# Binding an NTF2 family protein from Streptomyces

This site poses a problem of mixed chemistry: hydrophobic side chains on the target's strands lie beside loops rich in charged and polar groups, and a binder has to accommodate both. The target is a nuclear transport factor 2 family protein from an unclassified Streptomyces. All structures and effects on binding here are computational predictions, not measurements.

Target sequence: MKQSASSESARIVFASPARSGRIGTAIQREVRAPTACSEVAMSQHTHIPTRNQDVLNPTSLVQRYYRLVDERDISGLVSLFEPTAEYYRPGYEKLSGHADLENFYRAERVIESGRHTLSKIISEGREVAVHGTFDGVLRNGDKVAIRFADFFTTTSSGTFSLRETFFYTPLV

Starting minibinder: MSPQMKALLEKLKKFVAEMIELDPEFLQGIKERLDKFESMSYKERNDTLLKIFKEFKNNPSPFAKEGYAIAYAMIILAM

Predicted complex (target, then binder):
Amino acid sequence: MKQSASSESARIVFASPARSGRIGTAIQREVRAPTACSEVAMSQHTHIPTRNQDVLNPTSLVQRYYRLVDERDISGLVSLFEPTAEYYRPGYEKLSGHADLENFYRAERVIESGRHTLSKIISEGREVAVHGTFDGVLRNGDKVAIRFADFFTTTSSGTFSLRETFFYTPLV
Amino acid sequence: MSPQMKALLEKLKKFVAEMIELDPEFLQGIKERLDKFESMSYKERNDTLLKIFKEFKNNPSPFAKEGYAIAYAMIILAM
């Protein structure tokens, strides 16, 4: 009896079946894997259009964010934020703007790689709330698994102006 | 440093001070790094946390489990 993943409701996978439109029909230019190592230029023009068109839908913009961060496409995920965007999270003072975000995602945080699984995503207007789990590998090789919540505010131009992250931990 | 990280740092420093007589060779180096923690940059803090976490994880003594748990909570904040 599998317990964890299987359970419920694959139905809750949310938009993973995604309703975004440009999926498989797209091309396949190059290969693309998040390459090894660093974000070596991720063959950017791979097949998935990393354009901002999906950002007109706040839910899709958030789903694109998590895909980009799991692919370790730091330039791509940072481009989803306004130049003046703010990110509040535990453990840090406020991060402001693209330079702070680039530095955080590329150098400061302790995560080497991982995957977000979204269990709930709720949108109203330009606000999006997310609950999910993250399973990752730390820069020292150890594994981590945690539940999280995120709140995003989007703009009429289809970008983020704010992200706030919260972690579930029983011993805080 | 955020208030939550500061609280965990103080908890880990207190734990180390309480246990240091059980294994001073192991805990003295950890104490020294924790005493300097607030003066470090975020990258230095996070590199230090990863090392301290691994050191507690690799120590088989029963007391090390509490140090491991506190260090893990700090890593969660640094994610």

The binder has 79 residues, so any higher residue number belongs to the target. Each step edits the working design, the best one so far, and is compared with it.

## Helix 1, helix 4 and the target's strands

The M5K variant is predicted to bind far worse. Met5, in helix 1, only grazes target Gly91, yet with lysine the binder has no reliable placement. So light a contact does not explain the loss, though the charge may disturb the binder's own packing.

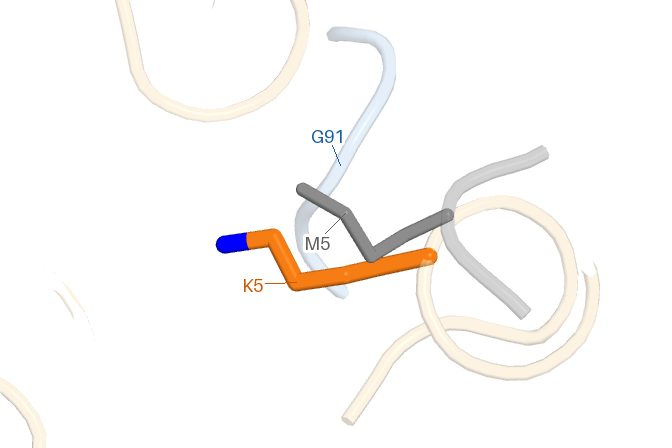
M5K beside target Gly91, with the old side chain gray, the new one orange and target residues blue. These views use one predicted model apiece and draw its polar contacts as dashes; a bond that most other predictions lack is treated as absent in the text.

Introducing K54Q+Y72K+M79L brings no clear shift in predicted binding, and the set is not kept. In helix 3, Gln54 gives up lysine's salt bridge to Asp142 and hydrogen-bonds to Asn140. In helix 4, Lys72 loses tyrosine's packing on Val144. At the C terminus, Leu79 keeps most of methionine's hydrophobic partners but not Phe134. Gains and losses may cancel.

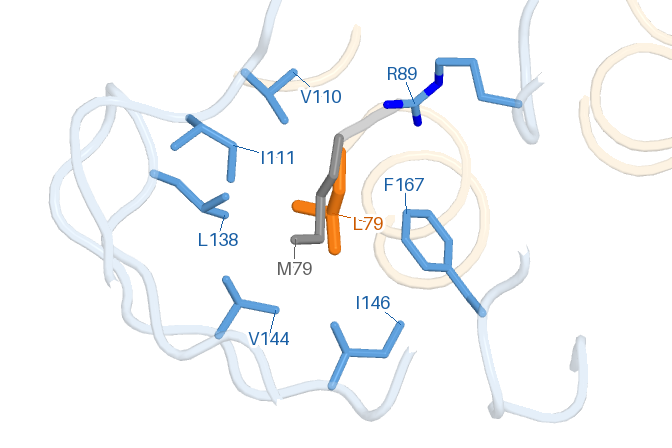
M79L among target Arg89, Val110, Ile111, Leu138, Val144, Ile146 and Phe167.

Applied to the working design, I75Y strongly disfavors modelled binding. Ile75, in helix 4, rests against Leu138, while the tyrosine variant finds no dependable pose. A large ring with a hydroxyl probably fits this nonpolar spot poorly.

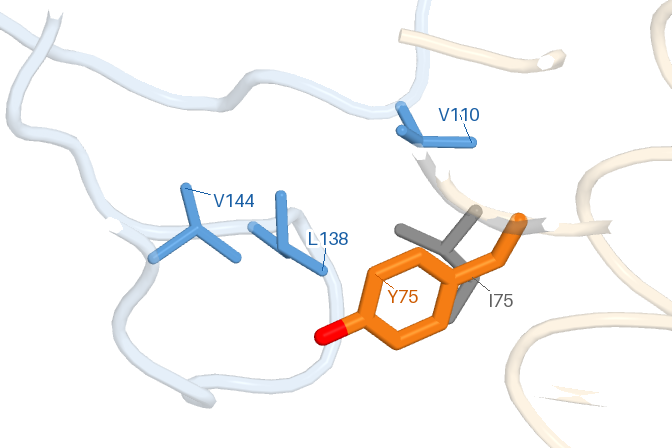
I75Y with target Val110, Leu138 and Val144.

For predicted binding, Y72K alone is beneficial, and it enters the working design. Tyr72 packs on Val144, whereas lysine has no lasting target contact. Binder Lys43 gains packing on Ala107, but other contacts lapse, so the interface offers no clear reason for the gain.

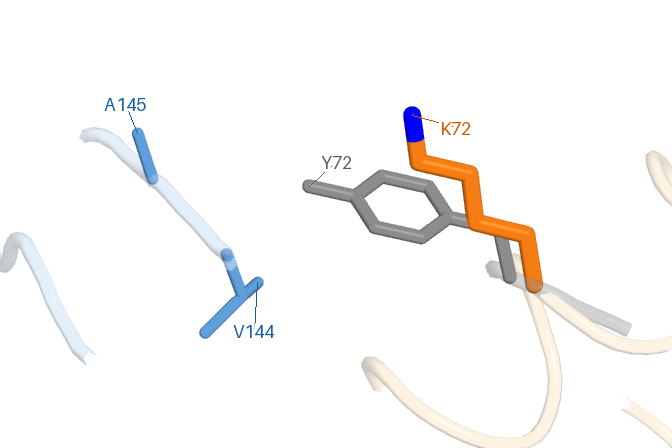
Y72K near target Val144 and Ala145.

If the binder acquires I76N, the complex is expected to be less stable. Ile76, in helix 4, lightly touches Arg89, Ile146, Phe167 and Thr169. Asparagine only brushes Phe167 and the target's Ser4. Even loose hydrophobic cover seems to suit these strands better than an amide.

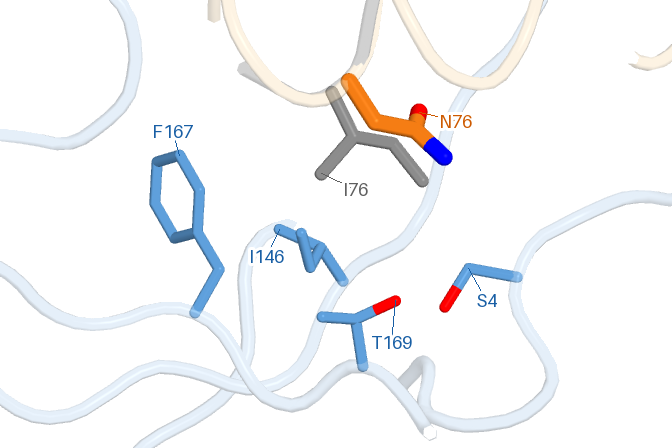
I76N with target Ser4, Ile146, Phe167 and Thr169.

## Helix 3 and the polar loops

Relative to the working design, R45Q leaves the computed association essentially unchanged and is not kept. Neither arginine nor glutamine at this helix 3 position holds a target contact here, which fits the outcome.

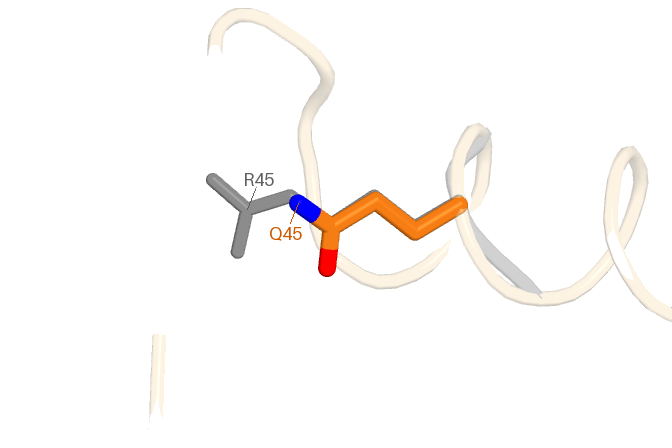
R45Q, with no target residue close enough to draw.

The Y42H+L50F+K57N variant is predicted to bind far worse, with no trustworthy pose. Beforehand, Tyr42 packs on Tyr92 and Glu108, Leu50 lies against Val110 and the Leu138 to Asn140 stretch, and Lys57 forms a salt bridge with Asp142. Crowding at position 50 or the lost charge pair could be responsible, but the edits cannot be separated.

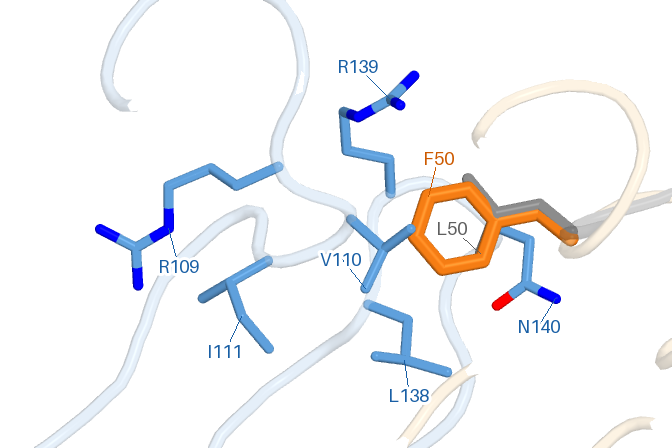
L50F, laid onto the earlier design's pose, with target Arg109, Val110, Ile111, Leu138, Arg139 and Asn140.

Introducing K54Y brings a decline in predicted binding. Lysine's salt bridge with Asp142 gives way to a glancing touch on Asn140, and binder Leu50 loses its hold on Asn140 too. This polar edge seems to prefer a flexible hydrogen-bonding side chain to a ring.

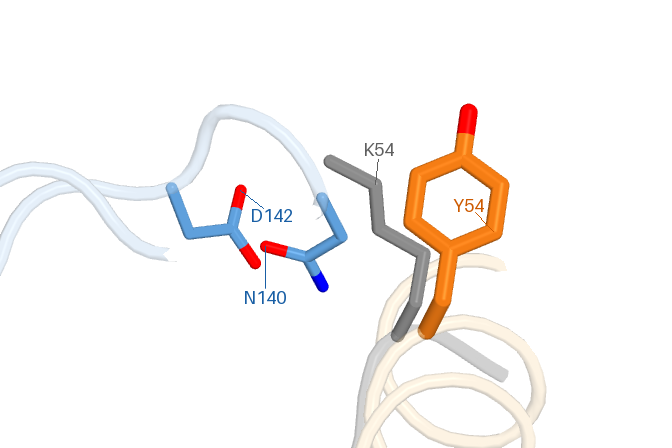
K54Y beside target Asn140 and Asp142.

Applied together, R45Q+K54Q+A73S favor modelled binding, and all three are carried forward. Gln45 now hydrogen-bonds to Tyr92, and Gln54 trades the Asp142 salt bridge for a hydrogen bond to Asn140. In helix 4, Ala73 barely reaches Leu171, whereas serine bonds to the Pro170 backbone. Binder Met1 and Ser2 also gain contacts along Pro90 to Tyr92. The new hydrogen bonds plausibly help, but no single edit can take the credit.

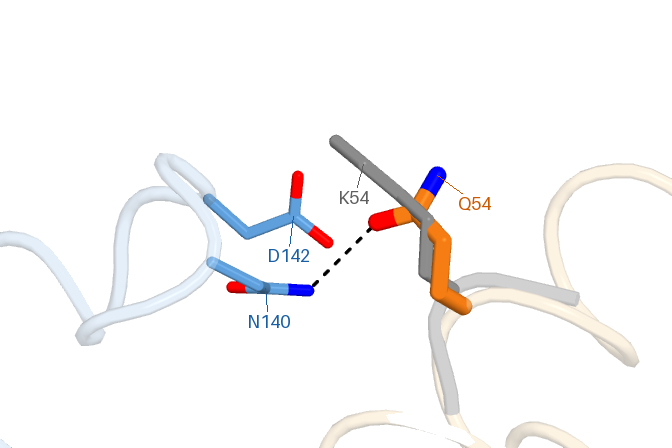
K54Q beside target Asn140 and Asp142.

## The C terminus and the middle of helix 3

For predicted binding, M79L alone is harmful. Met79 packs on Val110, Ile111, Phe134, Val144 and Phe167. Leucine picks up Ile146 and a backbone hydrogen bond to Arg89 but loses Val110 and Phe134, and binder Ile75 slips off Val110 and Leu138. Methionine's longer, unbranched chain probably fills the pocket better.

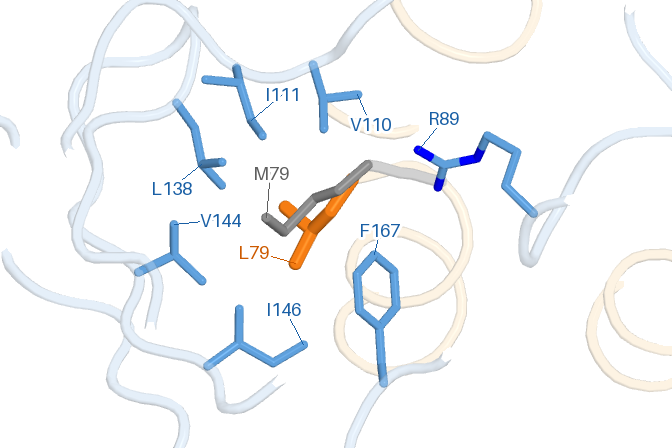
M79L among target Arg89, Val110, Ile111, Leu138, Val144, Ile146 and Phe167.

If the binder takes on K43I, the complex is expected to be less stable. Lys43, in helix 3, only skims Ala107 and Glu108, while isoleucine packs on both. The added contact does not account for the decline, which might reflect losing a positive charge near Glu108 or placing a beta-branched residue in a helix.

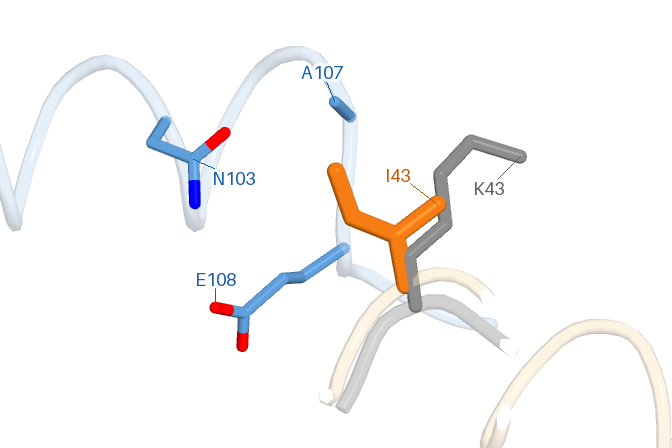
K43I with target Asn103, Ala107 and Glu108.

Relative to the working design, Q4R+L50I+Q54L greatly weakens the computed association, leaving no credible pose. Beforehand, binder Gln4 in helix 1 grazes Pro90, Leu50 packs on Val110, Leu138 and Arg139, and Gln54 bonds to Asn140. Leucine cannot make that side-chain bond, and isoleucine changes the shape at position 50, but the cause is not isolated.

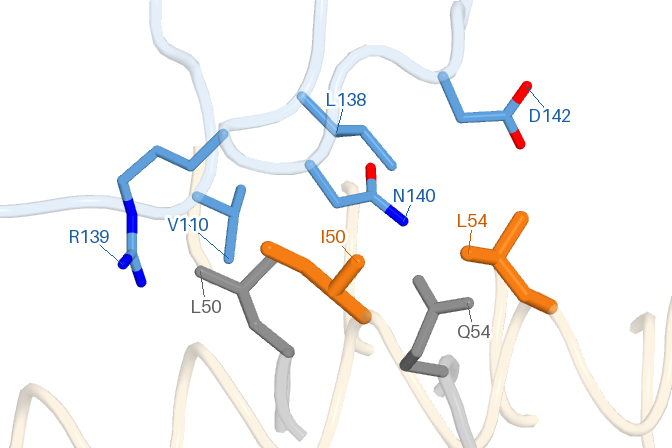
L50I and Q54L with target Val110, Leu138, Arg139, Asn140 and Asp142.

The N46D variant is predicted to bind about the same and is not kept. Asn46, in helix 3, hydrogen-bonds to Tyr92 and the Glu108 backbone. Aspartate instead forms a salt bridge with Arg109, as the pose shifts and binder Met1 and Ser2 lose contacts. The new charge pair appears only to offset what is lost.

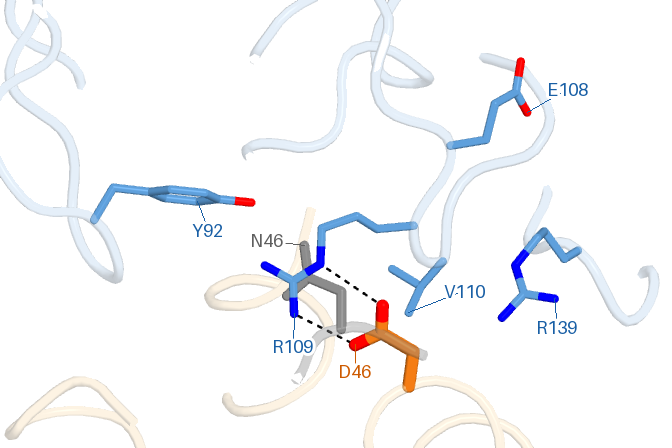
N46D with target Tyr92, Glu108, Arg109, Val110 and Arg139.

Introducing M79K brings a large decline in predicted binding. Lysine still lies against Ile111, Phe134 and Phe167, but loses methionine's contacts with Val110 and Val144 and puts a positive charge near Arg89. Repulsion and the cost of burying a charge are likely causes.

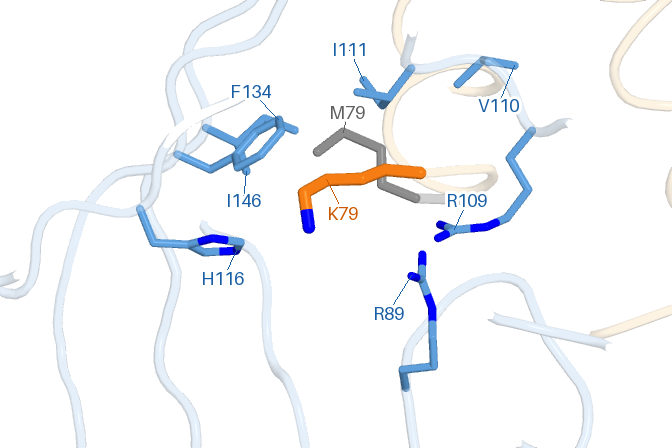
M79K among target Arg89, Arg109, Val110, Ile111, His116, Phe134 and Ile146.

## Around Asn140 and Tyr92

Applied to the working design, F53Q favors modelled binding and is kept. Phe53, in helix 3, packs against charged Asp142, whereas glutamine hydrogen-bonds to Asn140, taking over from Gln54. Binder Tyr68 gains a hydrogen bond to Asp142, and the Leu50 backbone regains one to Asn140. An amide seems better matched to this polar patch than a phenyl ring.

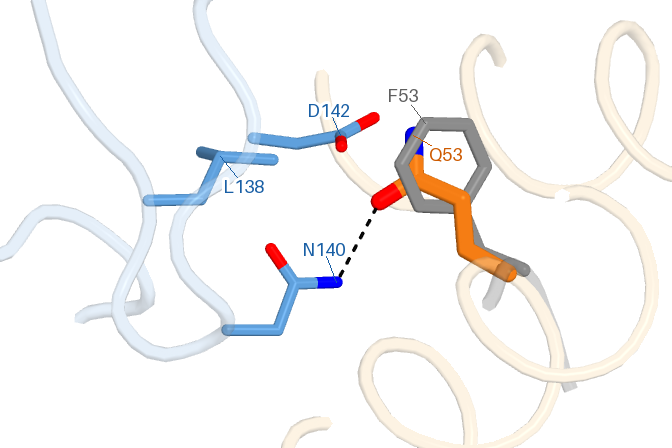
F53Q with target Leu138, Asn140 and Asp142.

For predicted binding, Q45I is harmful. Gln45 packs on Tyr92 and hydrogen-bonds to it, while isoleucine makes no steady contact, and binder Met1 and Ser2 lose contacts on the same loop. Glutamine made no difference when it lacked a partner, so its value here probably depends on reaching Tyr92.

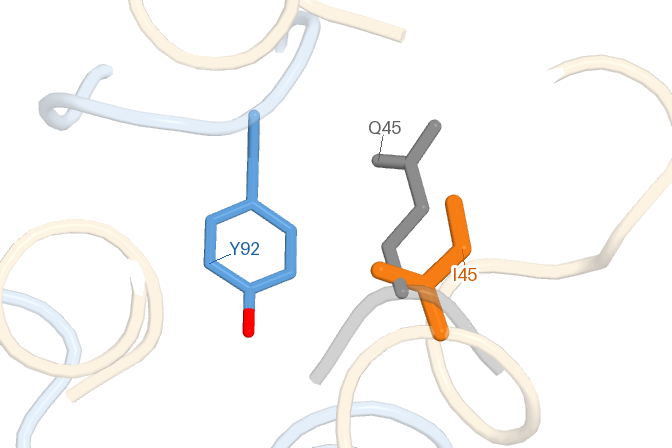
Q45I beside target Tyr92.

## What the target wants

The best design carries R45Q+F53Q+K54Q+Y72K+A73S. It has a confidently modelled interface and is predicted to bind far better than the start.

Final sequence: MSPQMKALLEKLKKFVAEMIELDPEFLQGIKERLDKFESMSYKEQNDTLLKIQQEFKNNPSPFAKEGYAIAKSMIILAM

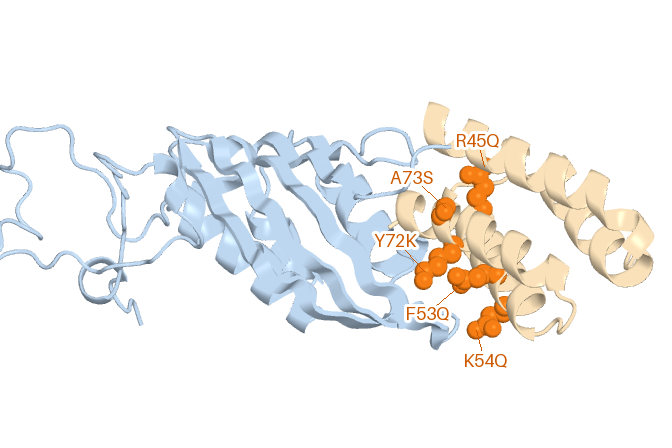
The final complex, with the target pale blue, the binder pale orange and side chains that differ from the start as orange spheres.

The predictions favor hydrophobic side chains of the right shape at the binder's C-terminal end: Met79 against Val110, Ile111, Phe134, Ile146 and Phe167, supported by Ile75 and Ile76. They disfavor leucine or lysine at 79, tyrosine at 75 and asparagine at 76.

Along the target's loops, they favor polar partners: Gln45 and Asn46 for Tyr92, and Gln53 for Asn140. The best design also retains Asp47 opposite Arg139, Lys57 opposite Asp142, and Leu50, which was only ever changed alongside other residues. Methionine is preferred at 5, lysine at 43 and 72, and lysine or glutamine at 54. The predictions argue against rings at 53 and 54 and isoleucine at 43 and 45, and an extra contact does not by itself make a better design.